Researcher: What is the target, and where does the antibody sit?

Modeller: It is an ArsR family transcriptional regulator from unclassified Candidatus Bathyarchaeota, possibly a single domain. The Fv covers a largely helical surface with neighbouring strands and loops. Every structure and binding outcome here is predicted, not measured.

Researcher: The target sequence is: MRTPLHTAIVELLAKNPSGLTDVEIYEKLKEQYEELSFNQLMKILLKLEINGIVRVTRYQKDTLKVELLTE

The starting Fv is: VH: EVQLVQSGAEVKKPGESLKISCKGSGYTFTRYWLGWVRQMPGKGLEWMGIIYHSGSFIRYSPSFQGQVTISADKSITTAYLQWSSLKASDTAMYYCARAVSREALAEFALWGQGTLVTVSS VL: DIVMTQTPLSSPVTLGQPASISCRSSQSLGFLGMPDGLSWLQQRPGQPPRLLIYEGSNRASGVPDRFSGSGAGTDFTLKISRVEAEDVGVYYCMQDDHDPATFGGGTKVEIK

This is the structural model for those sequences.
């Protein structure tokens, strides 16, 4: 059974505590989730942000920086 | 009231520049994706592109990349669609639209009234 | 680009009768645990589009329950259980699961 996408994102961010860009997350996830589109990644990142699981900020010109929030 | 109000109809000649506007009110402008949609006379809808965080992130349809500029000014909660040199084929109705939720990209629930752009000699 | 194919192109319907509109995508929509990025819009004559259904089956605020969306993968359906005079217009499906977002060609619903 393949890991749920939101879990895979959280696990990836946990291994990278300074955060990753949306492009970096996409490229890493495409290795295991070949059908994943960038739009689908953006939708789930926004859901994680609204639910307080990640912080999404601007990073340089055209990318998002994504960091796991811990309580 | 939550709304998008677009600038008025335009009649232009080929080669002229144009910037049309879309003012959002009644919601947190920077927290939603906003897009532009073209409808040529008698035709269907075409997705042109979307913008987030008032210009931090802009995504264009490949068909419109380099043809138009999408921008925004968060201080006046306004998005823009801009041409440097209009063509007769740019004659169309242009809508701005906001995503249904903060987590949606192009599922548009809130629509402007449209701006008719007519380009003729 | 993902092609969204709508059928029929025109749907004349007797008032009070059901209507069904099909939308087929050239690639599968949705992905492991995510809602389908499929929406349905209504455009009444001379008006801007109006969202009816998002995420495949969720009715937008203020949309009557005679409108329902269903389907998965490549095949999606909008149903109007009892067509009313105000339902005349063109209906579009749209996907935003793949870049760029794309619309179907539209289906005209009219009263015969």
């Amino acid at each position: 059974m393949r890991t749920p996408l939101h879990t895979a994102i959280v696990e990836l961010l946990a291994k990278n505590p300074s955060g990753l860009t949306d492009v970096e997350i996409y490229e890493k996830l495409k290795e295991q989730y070949e059908e994943l589109s960038f739009n689908q990644l953006m939708k789930i990142l926004l859901k994680l942000e609204i639910n307080g699981i990640v912080r999404v900020t601007r990073y340089q010109k055209d990318t998002l920086k994504v960091e796991l929030l811990t309580e | 009231e939550v709304q998008l109000v677009q600038s008025g109809a335009e009649v232009k000649k080929p080669g002229e520049s144009l910037k049309i506007s879309c003012k959002g009110s009644g919601y947190t402008f920077t927290r939603y994706w906003l897009g532009w949609v073209r409808q040529m006379p008698g035709k269907g809808l075409e997705w042109m592109g979307i913008i987030y965080h008032s210009g931090s992130f802009i995504r264009y349809s490949p068909s419109f990349q380099g043809q138009v500029t999408i921008s925004a000014d968060k201080s006046i909660t306004t998005a823009y669609l801009q041409w440097s040199s209009l063509k007769a084929s740019d004659t169309a109705m242009y809508y701005c639209a906001r995503a249904v939720s903060r987590e949606a990209l192009a599922e548009f629930a809130l629509w402007g009234q449209g701006t008719l752009v007519t380009v003729s000699s | 680009d993902i092609v969204m194919t709508q059928t029929p192109l025109s749907s004349p319907v007797t008032l009070g009768q059901p209507a069904s509109i099909s939308c087929r995508s050239s690639q599968s929509l949705g992905f492991l645990g995510m809602p389908d990025g499929l929406s349905w819009l209504q455009q009444r004559p001379g008006q801007p589009p109006r969202l009816l259904i998002y995420e495949g089956s969720n009715r937008a605020s203020g949309v009557p329950d005679r409108f329902s969306g269903s389907g998965a993968g490549t095949d999606f359906t909008l149903k109007i259980s009892r067509v009313e005079a105000e339902d005349v217009g063109v209906y579009y499906c749209m996907q935003d699961d793949h870049d760029p977002a794309t619309f179907g060609g539209g289906t005209k619903v009219e009263i015969k």

How do we name positions?

Modeller: Numbering runs sequentially along each chain. H: and L: mark the antibody's heavy and light chains, and target residues have no prefix. Each candidate is compared with the template, the best design so far.

Researcher: True or false: relative to the start, H:F57Y/H:R102K is predicted to favor binding.

Modeller: True, and it becomes the template. In CDR-H2, H:Y57 keeps the phenylalanine's contacts with D62, T63 and L64 and adds F38, while H:W33 picks up M42. In CDR-H3, lysine rests against I50 as arginine does. The extra packing may explain the gain, though neither mutation is isolated.

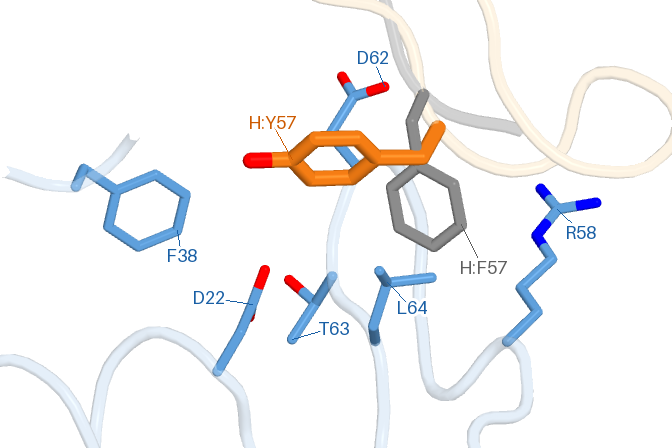
H:F57Y near F38, D62, T63 and L64, with the old side chain gray, the new one orange and target residues blue. Only one of the repeated predictions is pictured each time, with dashes for its possible hydrogen bonds; a bond that most other predictions lack is treated as absent in the text.

Researcher: Tighter or looser predicted binding after H:A104M/L:G30D?

Modeller: Much looser. In the template, H:A104 grazes L46 and the L:G30 backbone hydrogen-bonds to Q40. The candidate has no reliable pose, so it is only an inference that larger side chains crowd these spots or distort the loops.

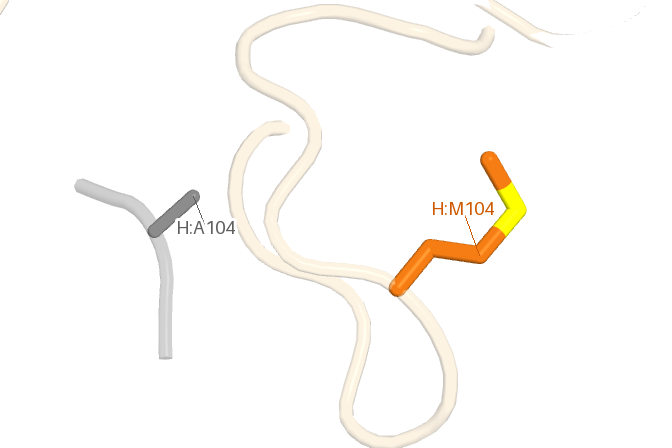
H:A104M laid onto the template's pose, with no target residue close enough to draw.

Researcher: What's H:K102R/L:M34E likely to do to binding?

Modeller: Likely nothing, by the prediction, so the template stays. L:M34 lies against Q40, K43 and I44; glutamate keeps only I44 but forms a salt bridge with K47. H:R102 still meets I50, and H:Y57 gains a hydrogen bond to D22. Polar gains may offset the lost packing.

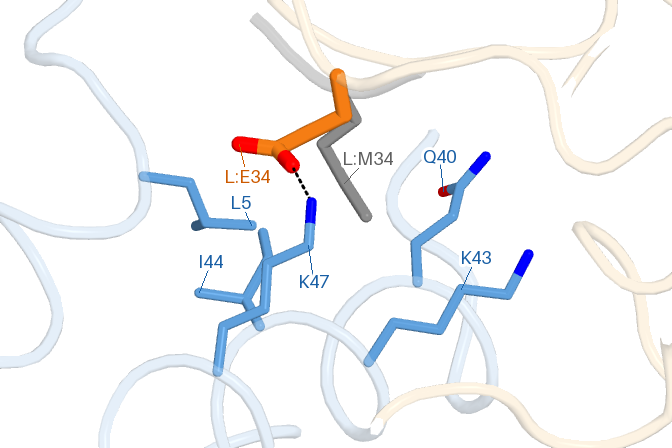
L:M34E among Q40, K43, I44 and K47.

Researcher: True or false: H:S56T/L:L32V/L:D97P would favor binding in the model.

Modeller: False; it would disfavor binding. H:S56 contacts R58, L:L32 brushes R2, and L:D97 pairs with K43, touches Q40 and hydrogen-bonds to S37 through its backbone. The candidate cannot be placed with confidence. Proline removes the charge and constrains the backbone, making it a plausible culprit.

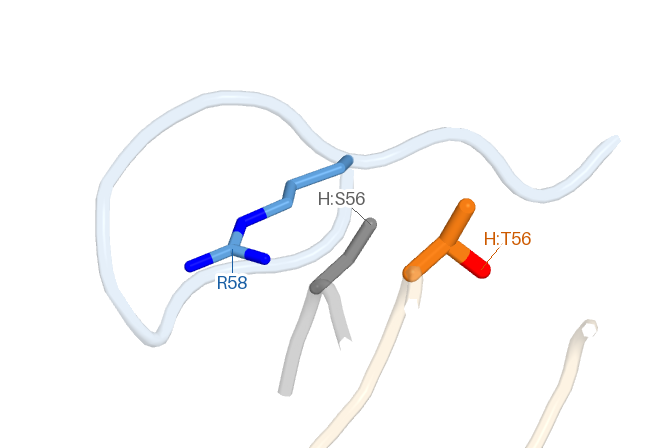
H:S56T beside R58.

Researcher: Is binding modelled as tighter or looser after H:Y57H/H:K102Y/L:D99Q?

Modeller: Far looser. H:Y57 sits against F38, D62, T63 and L64, H:K102 against I50, and L:D99 just reaches N39. A smaller ring and two lost charges could each matter, but no dependable pose emerges to distinguish them.

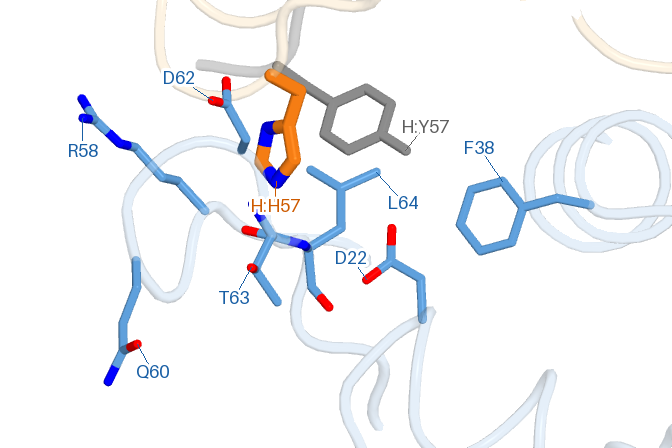
H:Y57H laid onto the template's pose, near F38, D62, T63 and L64.

Researcher: What's H:L105Q/L:F31H expected to do to binding?

Modeller: Likely diminish it. H:L105 lies along N39 and K43, while L:F31 nestles among L5, Y33, E35, L36 and Q40. Both hydrophobic side chains become more polar and presumably costlier to bury, although the new arrangement is uncertain.

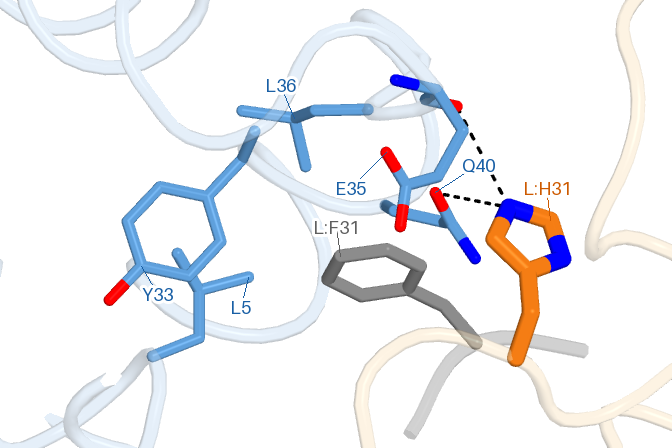
L:F31H among L5, Y33, E35, L36 and Q40.

Researcher: True or false: H:Y57T/H:L105H is predicted to favor binding.

Modeller: False; it would disfavor it. Threonine keeps F38 but loses the tyrosine's D62, T63 and L64 contacts, and H:H105 finds no steady partner. The pose shifts, with H:Y52 leaving L46 and E49 for F38 and M42. Lost packing in both loops may let the antibody slide.

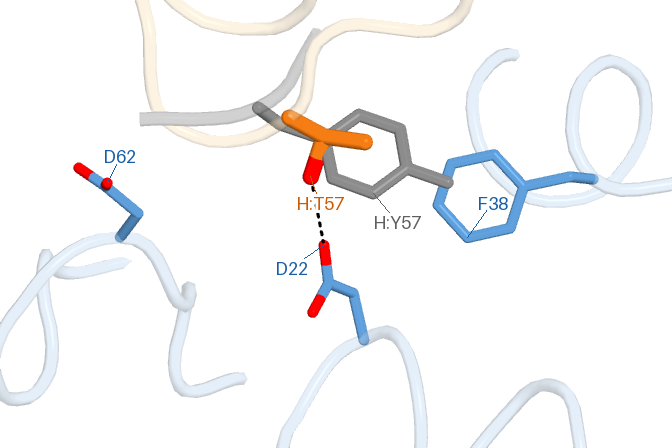
H:Y57T near D22, F38 and D62, with the old binder laid onto the new pose.

Researcher: Tighter or looser computed binding after H:W33I/L:D97E?

Modeller: Much looser. H:W33 covers M42 and L46, and L:D97 forms a salt bridge with K43. Isoleucine lacks the broad ring, and glutamate carries the charge farther out. Either could spoil the fit, but there is no trustworthy pose to check.

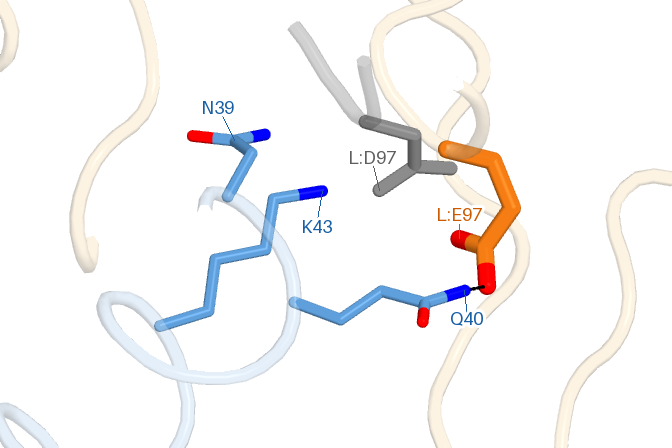
L:D97E near N39, Q40 and K43.

Researcher: What's H:G55W/H:K102R/H:A104S likely to do to binding?

Modeller: The prediction is a large enhancement, and this becomes the template. H:G55 has no steady contact, whereas tryptophan packs against L45, L46, E49, V56 and L64 and hydrogen-bonds to E49. H:R102 keeps I50 and H:S104 still only grazes L46. Some contacts go, including H:Y52's hydrogen bond to E49. Covering that hydrophobic patch is the likeliest explanation, though the three mutations arrive together.

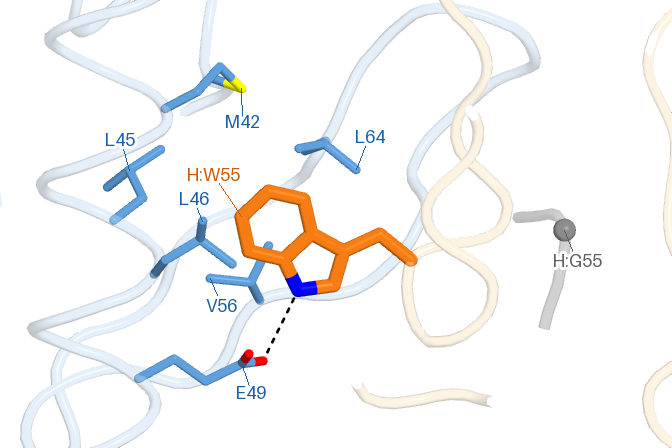
H:G55W among L45, L46, E49, V56 and L64, with the old binder laid onto the new pose.

Researcher: True or false: against this template, H:W55H/L:D97E would favor modelled binding.

Modeller: False; it would strongly disfavor it. Histidine hydrogen-bonds to E49 and the V56 backbone and touches V56 and L64, but gives up L45 and L46. L:E97 keeps the K43 salt bridge and adds a hydrogen bond to Q40. Extra hydrogen bonds apparently cannot replace the larger ring's hydrophobic coverage.

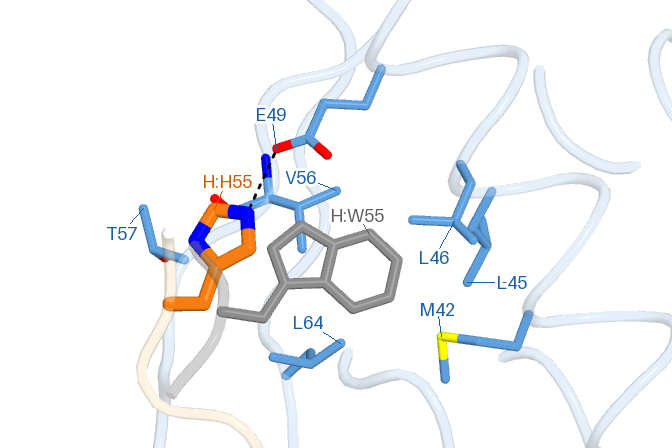
H:W55H among L45, L46, E49, V56 and L64.

Researcher: Tighter or looser after H:R59K/H:L105H/L:D96A?

Modeller: Far looser, as predicted. L:A96 keeps the backbone hydrogen bond to N39 but loses the salt bridge to K43, and H:H105 also retains N39 while losing K43. Position H:59 hardly touches the target either way. Poorer engagement of K43 seems the common thread, even though L:M34 now reaches it.

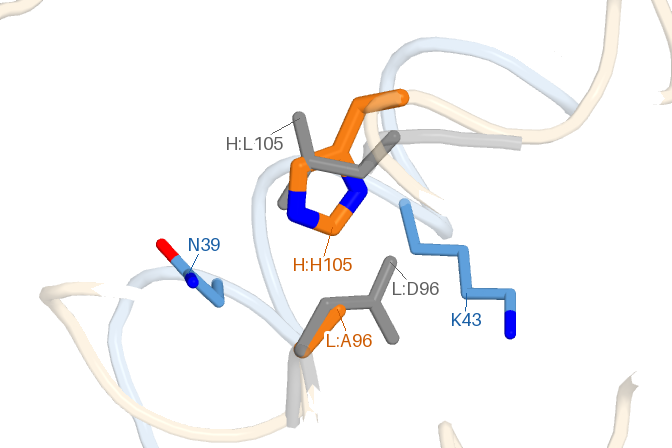
H:L105H/L:D96A beside N39 and K43.

Researcher: What's H:Y52L/H:W55H expected to do to binding?

Modeller: Likely diminish it. H:L52 preserves the tyrosine's contact with L46. Histidine again keeps the E49 hydrogen bond and loses L45 and L46, this time adding T57. The repeat suggests those leucines matter, though histidine never appears alone.

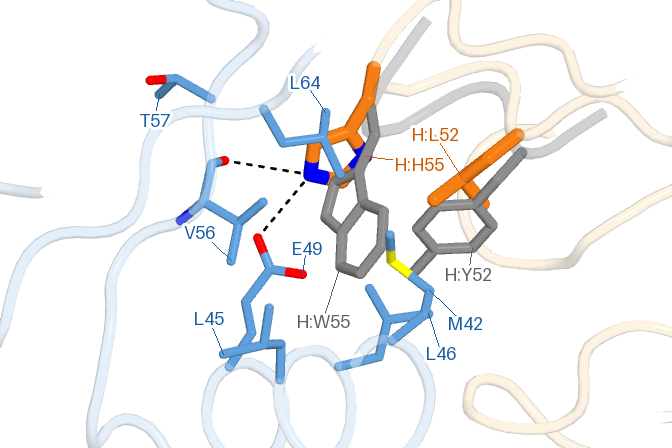
H:Y52L/H:W55H near L45, L46, E49, V56, T57 and L64.

Researcher: True or false: L:F31Q/L:D96E would favor binding.

Modeller: False; predicted binding is about the same, and the template stays. Glutamine keeps only E35 from the phenylalanine's broad patch, but L:L32 picks up E35 and L36, perhaps compensating. L:E96 preserves both the N39 hydrogen bond and the K43 salt bridge, so either acid seems to serve there.

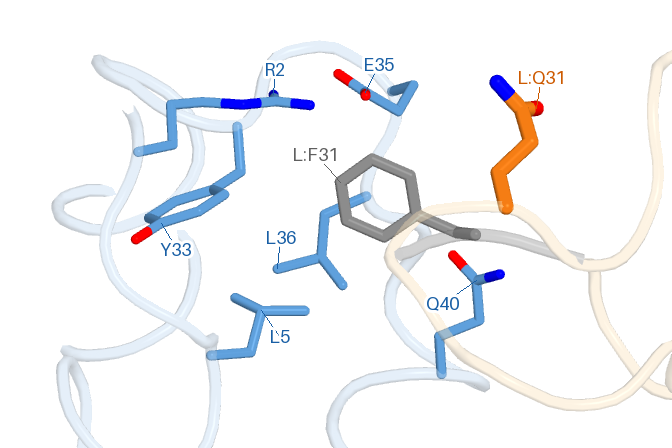
L:F31Q near R2, L5, Y33, E35 and L36.

Researcher: Tighter or looser predicted binding after H:W33P/L:D96T?

Modeller: Much looser. Proline still touches L46, but H:Y52 loses that contact. L:T96 replaces the K43 salt bridge with hydrogen bonding. A neutral hydroxyl is probably a poorer partner for lysine, and proline may also reshape CDR-H1.

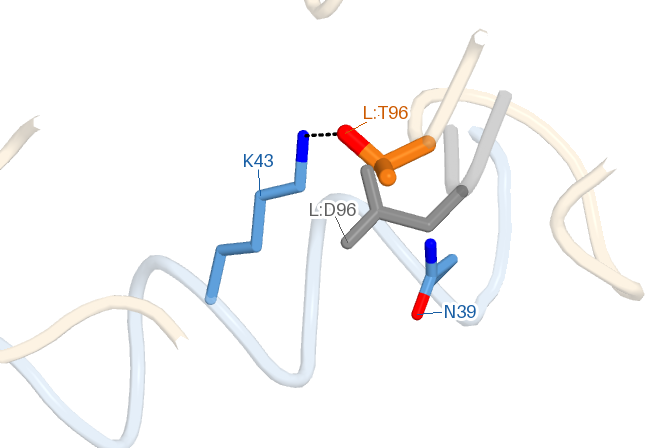
L:D96T beside N39 and K43.

Researcher: What's H:S104T/H:L105N likely to do to binding?

Modeller: Diminish it sharply, according to the prediction. H:S104 skims L46, and H:L105 rests on N39 and K43. The candidate's placement is unresolved, but short, polar asparagine may be a poor substitute for leucine against the lysine's hydrocarbon stem.

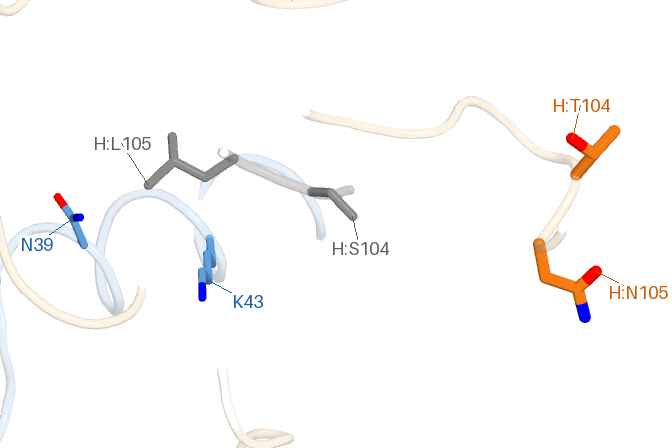
H:S104T/H:L105N laid onto the template's pose, near N39 and K43.

Researcher: True or false: H:E103A/H:S104N would favor computed binding.

Modeller: False; it would be essentially unaffected, so neither mutation is kept. Alanine contacts K47 as glutamate does, and asparagine, like serine, only brushes L46. The charge at H:103 appears dispensable.

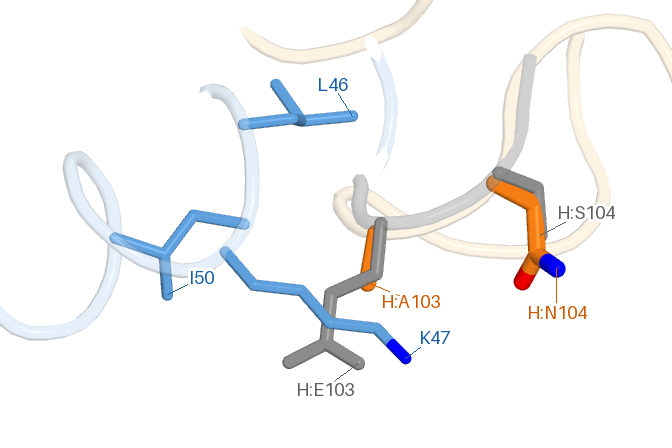
H:E103A/H:S104N near L46, K47 and I50.

Researcher: Tighter or looser modelled binding after L:L32E/L:H98Y?

Modeller: Tighter, and this becomes the template. L:E32 trades the leucine's packing on Y33 for a salt bridge with R2. L:Y98 keeps the backbone hydrogen bond to N39 and adds packing against S37. Nearby, L:G30 and L:F31 engage Q40, and L:M34 meets K43. Charge pairing and a snugger light chain may both contribute.

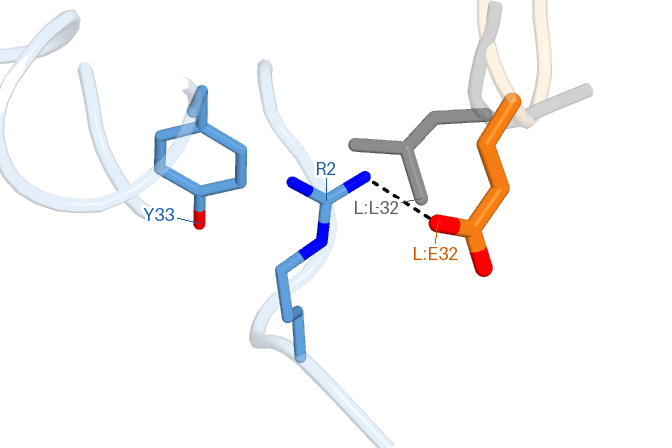
L:L32E beside R2 and Y33.

Researcher: What's H:R102G/L:D97I expected to do to binding?

Modeller: Likely diminish it greatly. Isoleucine retains the S37 and Q40 contacts but cannot form the K43 salt bridge. Glycine loses the arginine's faint contacts with L46 and I50 and may loosen CDR-H3. CDR-H2 also sheds contacts with M42, L46 and R58, so the cost may extend beyond the missing charge pair.

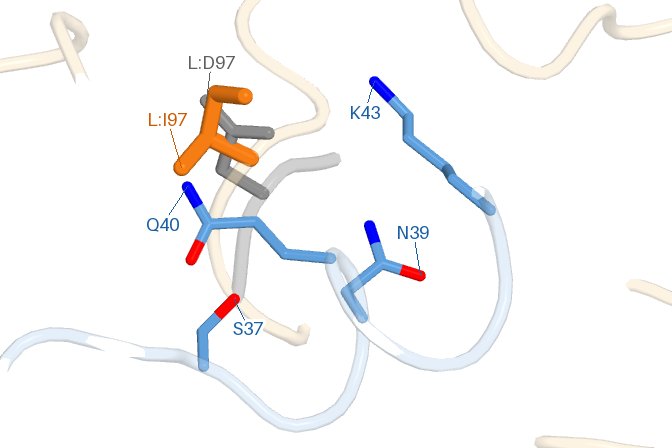
L:D97I near S37, N39, Q40 and K43.

Researcher: Which design ranks best overall?

Modeller: The one carrying H:G55W/H:F57Y/H:A104S/L:L32E/L:H98Y, with H:102 back at arginine. Its interface is confidently modelled, and its predicted binding is far better than the start's.

Its sequence is: VH: EVQLVQSGAEVKKPGESLKISCKGSGYTFTRYWLGWVRQMPGKGLEWMGIIYHSWSYIRYSPSFQGQVTISADKSITTAYLQWSSLKASDTAMYYCARAVSRESLAEFALWGQGTLVTVSS VL: DIVMTQTPLSSPVTLGQPASISCRSSQSLGFEGMPDGLSWLQQRPGQPPRLLIYEGSNRASGVPDRFSGSGAGTDFTLKISRVEAEDVGVYYCMQDDYDPATFGGGTKVEIK

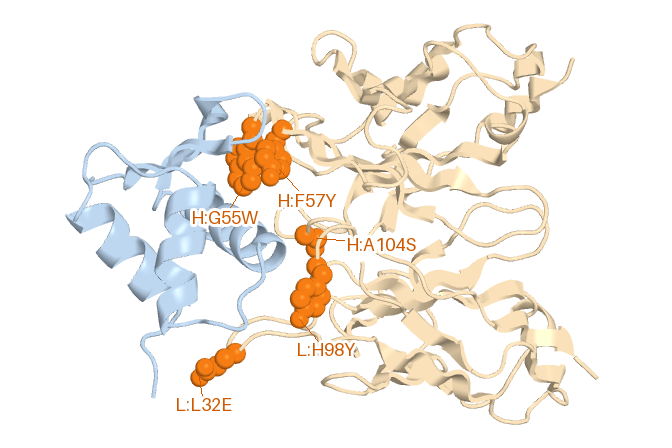
The whole final complex, with the target pale blue, the binder pale orange and side chains that differ from the start as orange spheres.

Researcher: What does this target want from a binder?

Modeller: The predictions favor two anchors, with the caveat that every candidate changes several positions. One is an aromatic heavy-chain cluster: tryptophan at H:55 covering L45, L46, V56 and L64 while hydrogen-bonding to E49, supported by H:W33, H:Y52 and H:Y57. The other surrounds K43, with an acid at L:96, aspartate at L:97 and leucine at H:105. Beside it, they favor glutamate at L:32 facing R2, together with tyrosine at L:98 against S37.

Either lysine or arginine seems acceptable at H:102, and H:103, L:31 and L:34 tolerate some change. The predictions argue against shrinking the heavy-chain aromatics, making H:105 polar, or removing either negative charge beside K43.